Biochemist: The target is a PIN domain nuclease from Cytophagales, part of a toxin–antitoxin system, and the binder is a nanobody.

Target sequence: MKYLIDTNIFIYIFEKKYDKLSSKQRSILNNAKNEFYLSEASYFEIAIKRRMGKPDFSHISVALLESDRKVLGIKLLKPKTEHYLNVVNVEKVLTSNGKPHADPFDLLIISQAIVEQFPVLSTDNYFPDYKQIKAIS

Starting nanobody: EVQLLESGGGEVQPGGSLRLSCAASGFTFSSYYMSWYRQAPGKQREWVSHIDPGGITYYAESVKGRFTISRDNAKNTLYLQMSSLRAEDTAVYYCARHPTRGRILAEVWGQGTLVTVKP

Folding the sequences together gives this model.
């Protein structure tokens, strides 16, 4: 089975914070028959948040992201034109405050999951609300 | 079964050198990425270095040029040669077997060895 992992899932794996993963997520990640993909957009998201000085990102060595992804066998999913343009078809989901769930990195990851038909491992509370994807929390 | 046993820690003066060793058993050592991590008191564990099965090495920016990771696959032993040591290098140093394809969450750790850099 092929899975897309979101940025936070990748960070938890990278930092060995396995207790931040659900039991279902850990079971999927530990199954050798499964294949995992990381969106290249997640690298850009990490770089932006490191540049901004976000506390949760301050200790991430950006120089290691590529080598650790490779050694874990996590494949890189580079955005195609189709992934970008399909964002217009991603359904509009509201947060608990009634505001759009509209983070550009999340929208691109969701669009990639729709186009590639990959289930998504995510800790985002609103990914399950997108009926166009299978979110695994 | 899988065991990683660090040794070679101790006290050293600034600018000094120290060599850490990690004896591995219970797995095919030559097939795995091996890593060094460290943890200073009150701080989060941080990555120091790793080495792939073919001998390609990777270093944290804070230690690049001062530390050298190496492996002896015939002796199932990982090494960390530390030179130009500074007070900020004081920490417990851990040997780790890096997770790999199909076992993404299967990291294994040693018990650690203390390195103290005294003024």
């Amino acid at each position: 089975m092929k899975y897309l992992i979101d940025t936070n899932i990748f960070i938890y794996i990278f930092e060995k914070k396995y207790d931040k993963l659900s039991s279902k997520q850990r079971s999927i990640l530990n199954n050798a028959k499964n294949e995992f993909y990381l969106s290249e957009a997640s690298y850009f998201e990490i770089a932006i948040k490191r540049r901004m000085g976000k506390p949760d990102f301050s200790h991430i060595s950006v120089a290691l992201l590529e080598s650790d992804r490779k050694v874990l066998g996590i494949k890189l999913l580079k955005p195609k034109t189709e992934h970008y343009l399909n964002v217009v078809n991603v359904e509009k989901v509201l947060t608990s405050n009634g505001k759009p769930h509209a983070d550009p990195f999340d929208l691109l990851i969701i669009s990639q999951a729709i186009v590639e038909q990959f289930p998504v491992l995510s800790t985002d509370n609103y990914f399950p609300d997108y009926k166009q994807i299978k979110a695994i929390s | 079964e899988v065991q990683l046993l660090e040794s070679g820690g101790g006290e050293v003066q600034p600018g000094g050198s120290l060599r850490l060793s990690c004896a591995a058993s219970g797995f095919t050592f030559s097939s795995y990425y091996m890593s060094w991590y460290r943890q200073a008191p009150g701080k989060q564990r941080e990555w120091v270095s790793h080495i792939d099965p073919g001998g390609i090495t990777y270093y944290a920016e804070s230690v690049k040029g001062r530390f050298t990771i190496s492996r002896d696959n015939a002796k199932n032993t990982l090494y960390l040669q530390m030179s130009s040591l500074r007070a900020e290098d004081t920490a417990v140093y851990y040997c780790a077997r890096h997770p790999t394809r199909g076992r993404i969450l299967a990291e294994v750790w040693g018990q650690g060895t203390l390195v103290t850099v005294k003024p």

What is the site like?

Structural biologist: It is largely helical, mixing hydrophobic target residues such as Phe14, Leu29 and Val71 with polar ones such as Lys16, Asn30 and Asp68. Numbering runs sequentially along each chain, without an antibody scheme. All structures and binding effects here are computed rather than measured.

Biochemist: In the first trial, are the binder replacements Asp52Phe and Ile56Ser likely to reinforce the interaction?

Structural biologist: Yes, it is likely reinforced, and this becomes the working design. The starting nanobody cannot be placed reliably on the target. Now Phe52, in CDR2, rests against target Val71, while Ser56 makes no lasting contact. Trading a charge for an aromatic ring plausibly suits that hydrophobic spot, though either replacement could contribute.

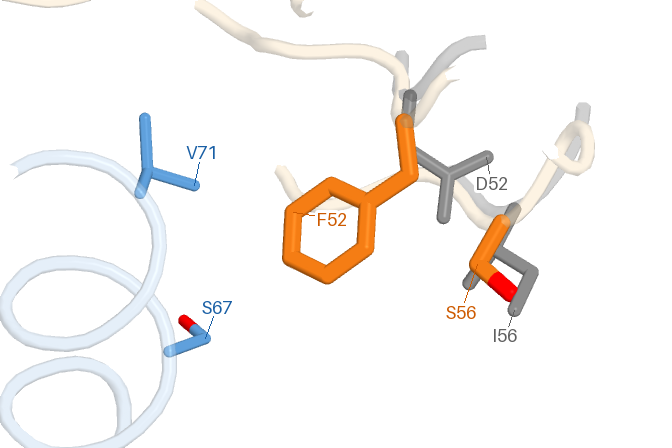
Asp52Phe and Ile56Ser are shown with old side chains gray, new ones orange, and target Ser67 and Val71 blue. Only one of the repeated predictions is pictured each time, with dashes for its possible hydrogen bonds; the text goes by what most predictions agree on, which may be fewer bonds.

Biochemist: Would you expect Gly54Met with Pro99Gly to destabilise the complex?

Structural biologist: No, it is likely stabilised, and both are kept. Neither old residue has a steady partner. Met54 in CDR2 now reaches target Leu64, while Gly99 in CDR3 remains unengaged. The pose shifts: binder Tyr33 gains target Lys16 and Leu72, while binder Trp47, His50 and Tyr58 lose some packing. The replacements' effects cannot be separated.

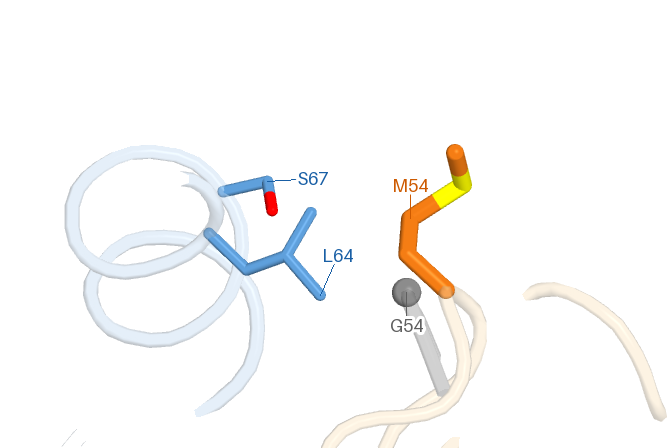
Gly54Met is shown near target Leu64 and Ser67, with the old binder laid onto the new pose.

Biochemist: Does Tyr33Asp with Phe52Leu improve complementarity at the interface?

Structural biologist: No, predicted binding worsens greatly, and no reliable pose remains. Tyr33 in CDR1 ordinarily hydrogen-bonds to target Lys16 and lies against Val71 and Leu72, while binder Phe52 nestles among target Phe14, Asp68, Val71 and Leu72. Removing both rings probably uncovers this largely hydrophobic patch.

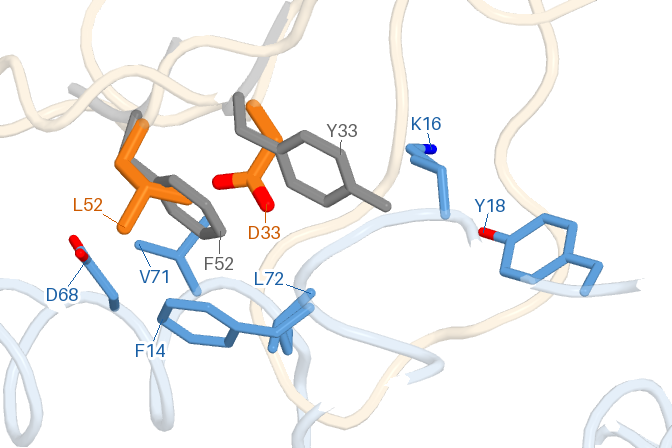
Tyr33Asp and Phe52Leu are overlaid on the earlier pose beside target Phe14, Lys16, Val71 and Leu72.

Biochemist: Is the Pro53Met variant worse at binding than the working design?

Structural biologist: Yes, it is predicted to be far worse. Pro53 in CDR2 touches target Val71, whereas the methionine variant has no dependable placement. Proline's compact, rigid ring may shape the loop that presents binder Phe52.

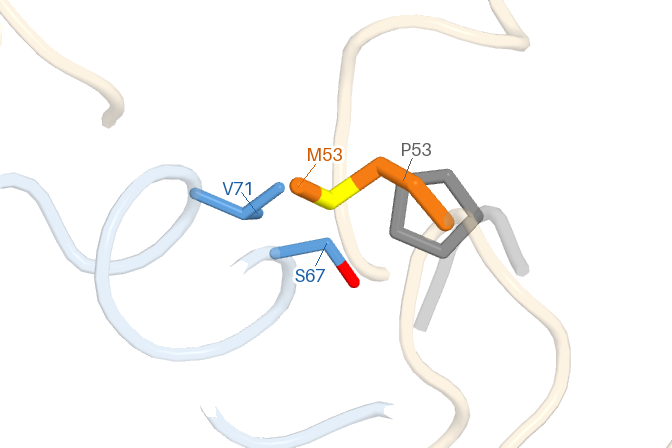
Pro53Met is overlaid on the earlier pose beside target Ser67 and Val71.

Biochemist: Does Arg101Tyr make this a weaker binder?

Structural biologist: Yes, weaker in the prediction. Arg101 in CDR3 only grazes target Ala32, and tyrosine settles against target Gly73. The contacts do not explain the loss.

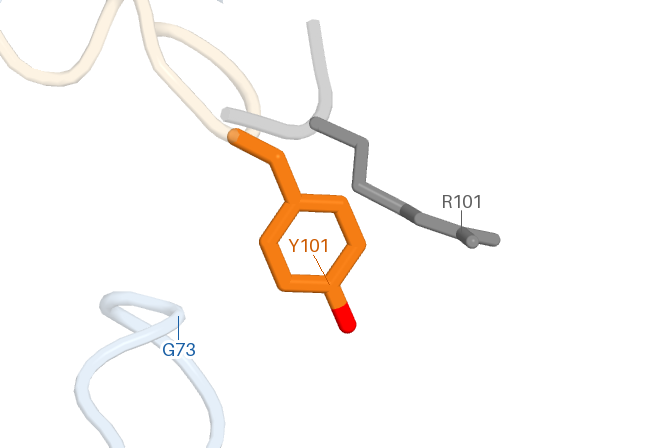
Arg101Tyr is shown with target Gly73.

Biochemist: Does Phe52Asp with Arg103Ser weaken or strengthen the grip?

Structural biologist: It is expected to weaken it severely, leaving the pose uncertain. The pair removes the ring covering target Val71 and Leu72, and a CDR3 arginine lying against target Ala32. Aspartate would also bring negative charge near target Asp68, although this trial cannot apportion the damage.

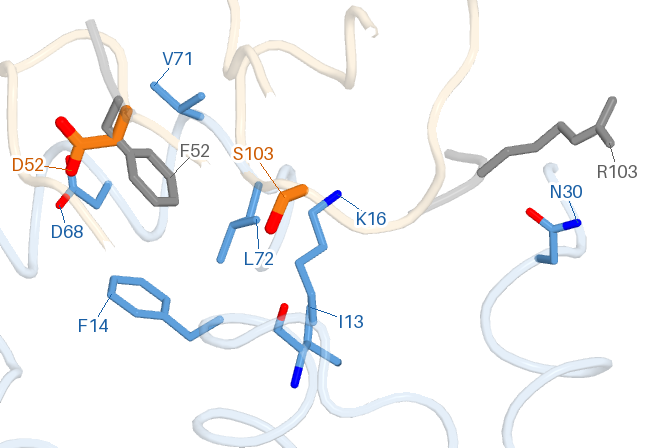
Phe52Asp and Arg103Ser are overlaid on the earlier pose with target Phe14, Asn30, Asp68, Val71 and Leu72.

Biochemist: Is the interaction likely to be reinforced by Tyr33Phe with Arg103Asp?

Structural biologist: No, likely undermined. Phe33 keeps target Val71 and Leu72 but lacks the hydroxyl that bonds to Lys16, and Asp103 lets go of target Ala32. Binder His98 gains a hydrogen bond to target Lys16, but binder Glu107 loses its salt bridge there, and binder Ile104 its backbone bond to target Leu29. Either replacement could be responsible.

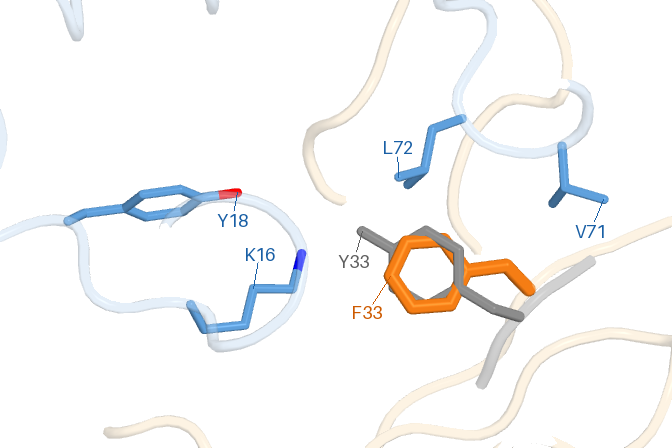
Tyr33Phe is shown with target Lys16, Tyr18, Val71 and Leu72.

Biochemist: Would you expect Tyr58Phe to destabilise the complex?

Structural biologist: No, it is likely stabilised, so Phe58 joins the working design. This CDR2 ring keeps target Phe14 and His59 and adds Glu15. Elsewhere, binder Ile104 gains target Leu29, while binder Met54 loosens from target Leu64. Without its hydroxyl, the ring may fit more snugly.

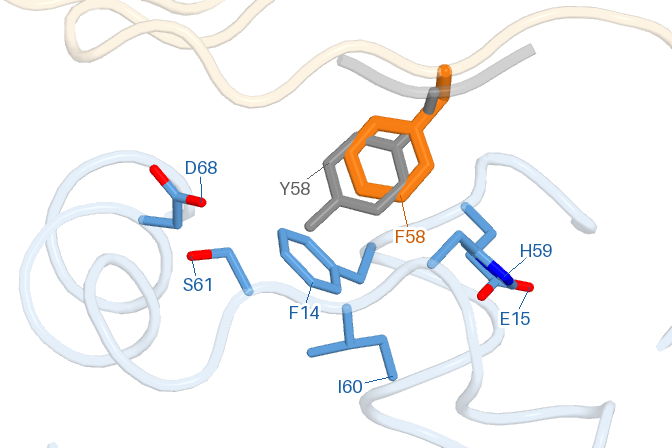
Tyr58Phe is shown with target Phe14, Glu15 and His59.

Biochemist: Does Ala106Thr improve complementarity?

Structural biologist: No, predicted binding is about the same, so alanine stays. Both residues bond through their CDR3 backbone to target Asn30. Threonine adds another hydrogen bond there, and binder His98 meets target Val71, but binder Ile104 loses target Ile13 and Leu29. The gains and losses may cancel.

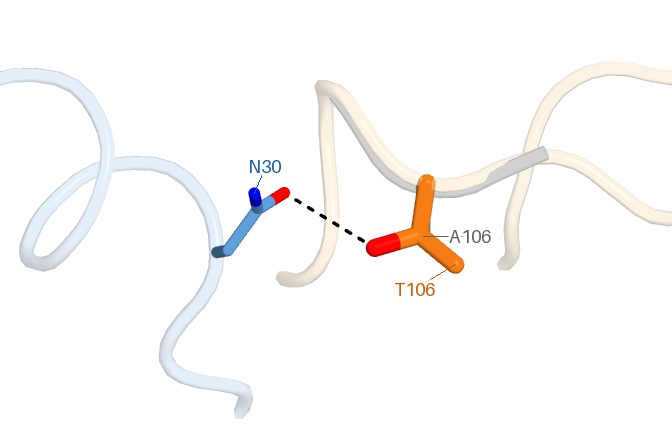
Ala106Thr is shown with target Asn30.

Biochemist: Is the variant with Ser31Leu and Ser35Trp worse at binding than the working design?

Structural biologist: Yes, far worse as modelled, with no trustworthy pose. These CDR1 serines only brush the target, Ser31 at Val71 and Ser35 at Lys16. One or both positions may lack room for a bulky side chain.

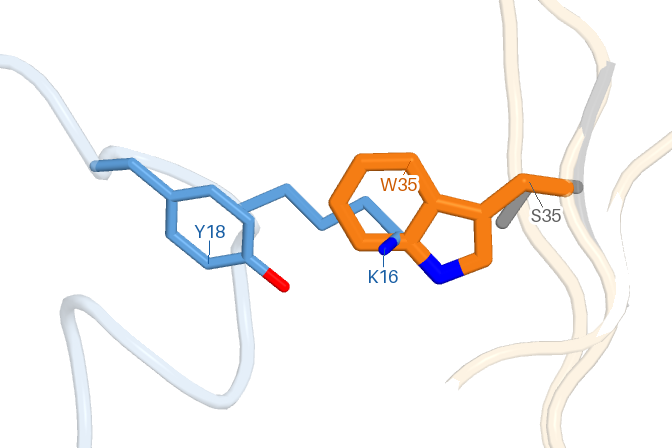
Ser35Trp is overlaid on the earlier pose beside target Lys16 and Tyr18.

Biochemist: Does Met54Gly make this a weaker binder?

Structural biologist: Yes, it is computed to be weaker. Met54 skims target Leu64 and Ser67, glycine only Leu64. Hydrogen bonds also vanish between binder Tyr37 and target Lys16, and between binder Gly102 and target Ala32. Despite its light contact, methionine may steady CDR2 better than flexible glycine.

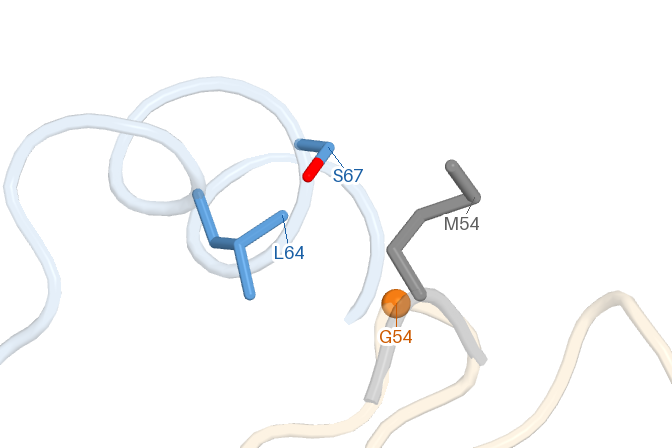
Met54Gly is shown with target Leu64 and Ser67.

Biochemist: Does combining Phe52Asp with Met54Gly weaken or strengthen the grip?

Structural biologist: It weakens the predicted grip greatly. Neither position holds the target any longer, and the pose shifts. Binder Tyr33 loses its packing against target Lys16 and Leu72, while binder Trp47 and Ile104 find new partners. Since Met54Gly alone costs less, swapping the Phe52 ring for a charge probably explains the extra damage.

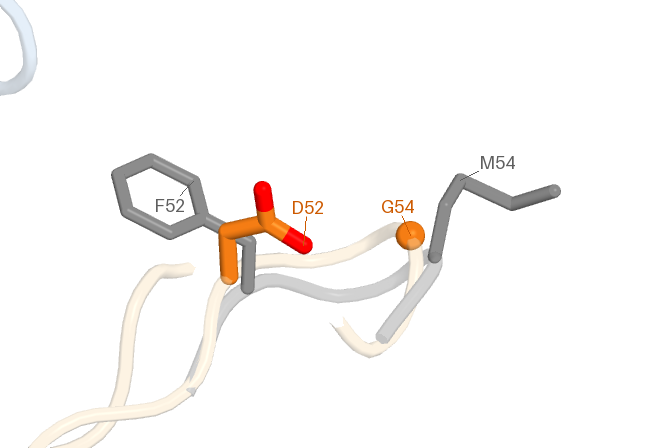
Phe52Asp and Met54Gly are shown with the old binder laid onto the new pose.

Biochemist: Is the interaction likely to be reinforced by Ser35Trp alone?

Structural biologist: No, likely badly undermined. Serine sits just within reach of target Lys16, and tryptophan leaves no credible pose, perhaps through crowding. This replacement is enough to account for the loss when paired with Ser31Leu, whose own effect remains unknown.

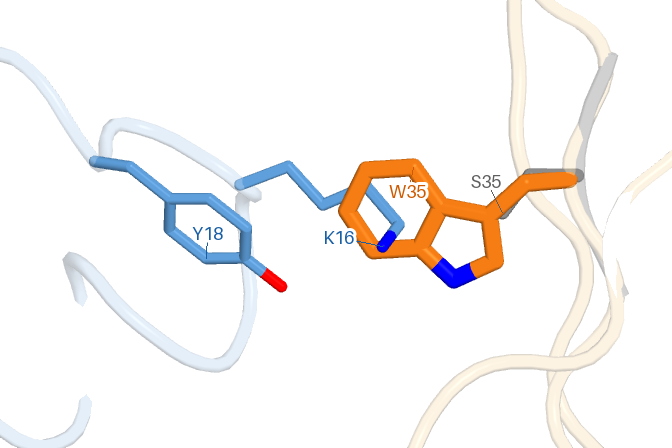
Ser35Trp alone is overlaid on the earlier pose beside target Lys16 and Tyr18.

Biochemist: Would you expect His50Glu with Gly102Lys to destabilise the complex?

Structural biologist: Yes, it is likely much less stable, and its arrangement becomes uncertain. His50 in CDR2 bonds to the backbone of target Phe14 and lies against Glu15 and Lys16. Gly102 in CDR3 pairs backbone to backbone with target Asn31 and Ala32. Glutamate might repel target Glu15, or lysine might distort that pairing.

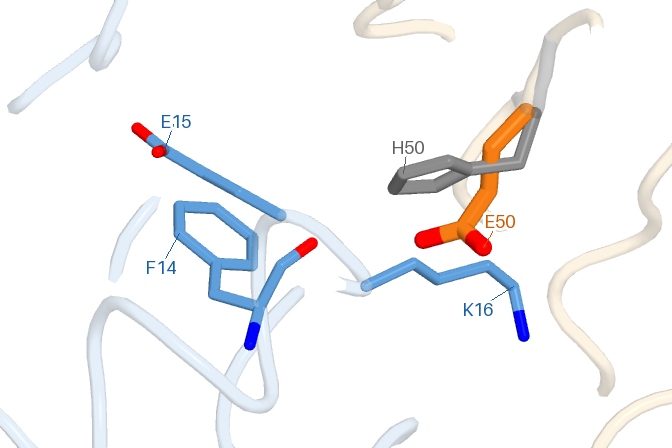
His50Glu is overlaid on the earlier pose beside target Phe14, Glu15 and Lys16.

Biochemist: Does Thr100Gly improve complementarity?

Structural biologist: Yes, predicted binding improves, and Gly100 enters the working design. Neither residue contacts the target steadily, so contacts offer no explanation. Glycine may let CDR3 bend with less strain.

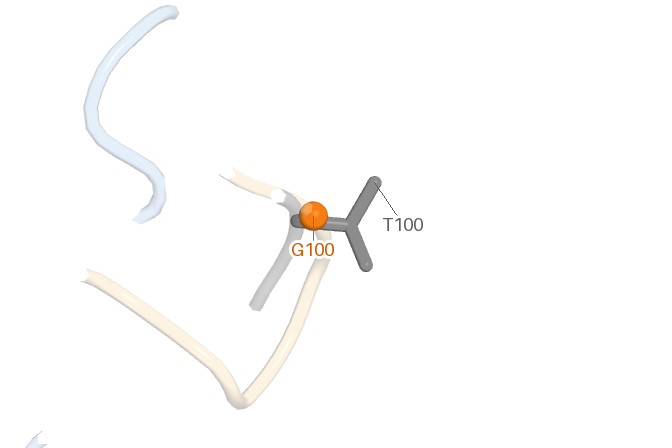
Thr100Gly is shown with no target residue close enough to draw.

Biochemist: Is the Arg103Ala variant worse at binding than that design?

Structural biologist: Yes, it is predicted to be worse. Arg103 lies along target Asn30 and Ala32, whereas alanine merely grazes them and Leu29. Binder His98 also loses its hold on target Lys16. Arginine's long side chain seems to supply packing that a methyl group cannot.

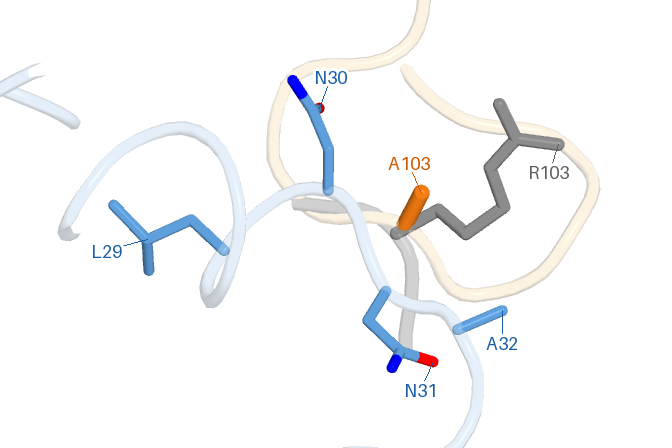
Arg103Ala is shown with target Leu29, Asn30, Asn31 and Ala32.

Biochemist: Do His50Gln and Arg103Ser make this a weaker binder?

Structural biologist: Yes, far weaker in the prediction. Gln50 retains target Phe14 and Lys16 but loses Glu15. Ser103 gives up target Ala32 while adding hydrogen bonds to Asn30. Binder Tyr33 loses a hydrogen bond to target Tyr18, and binder Ile104 trades target Leu29 and Gly73 for Ile74. The new bonds apparently cannot offset these losses, though neither replacement is isolated.

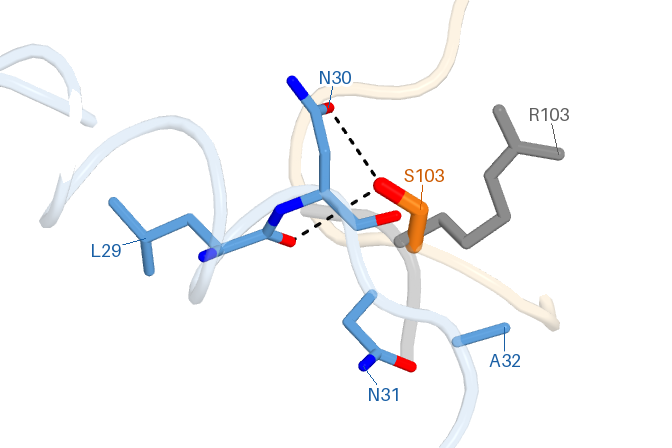
Arg103Ser is shown with target Leu29, Asn30, Asn31 and Ala32.

Biochemist: Which design comes out best overall?

Structural biologist: The one carrying Asp52Phe, Gly54Met, Ile56Ser, Tyr58Phe, Pro99Gly and Thr100Gly. It is predicted to bind far better than the start, with a confidently modelled interface.

Its sequence: EVQLLESGGGEVQPGGSLRLSCAASGFTFSSYYMSWYRQAPGKQREWVSHIFPMGSTFYAESVKGRFTISRDNAKNTLYLQMSSLRAEDTAVYYCARHGGRGRILAEVWGQGTLVTVKP

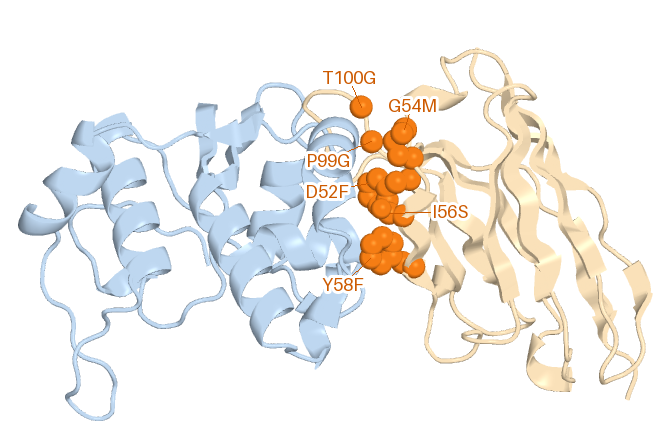
The whole final complex shows the target in pale blue, the binder in pale orange, and side chains that differ from the start as orange spheres.

Biochemist: What does this target want from a binder?

Structural biologist: The predictions favor aromatic rings at binder positions 33 and 52 over target Val71 and Leu72, with proline at 53 and phenylalanine at 58, the latter beside target Phe14. Binder Tyr33, Trp47, His50 and His98 surround target Lys16, and binder Ser56 hydrogen-bonds to target Asp68.

In CDR3, they favor the long Arg103 against target Asn30 and Ala32. The binder's hydrophobic Ile104 and Leu105 pack around target Leu29, and its backbone from 104 to 106 bonds to target Leu29 and Asn30, although no trial replaces Ile104 or Leu105. Binder Met54, Gly100 and Arg101 are preferred over the alternatives tried despite little direct contact.

They disfavor aspartate at binder position 52, tryptophan at 35, methionine at 53 and shortening Arg103. Replacements of binder Tyr33, His50 and Gly102 also warrant caution, though that evidence comes only from paired changes.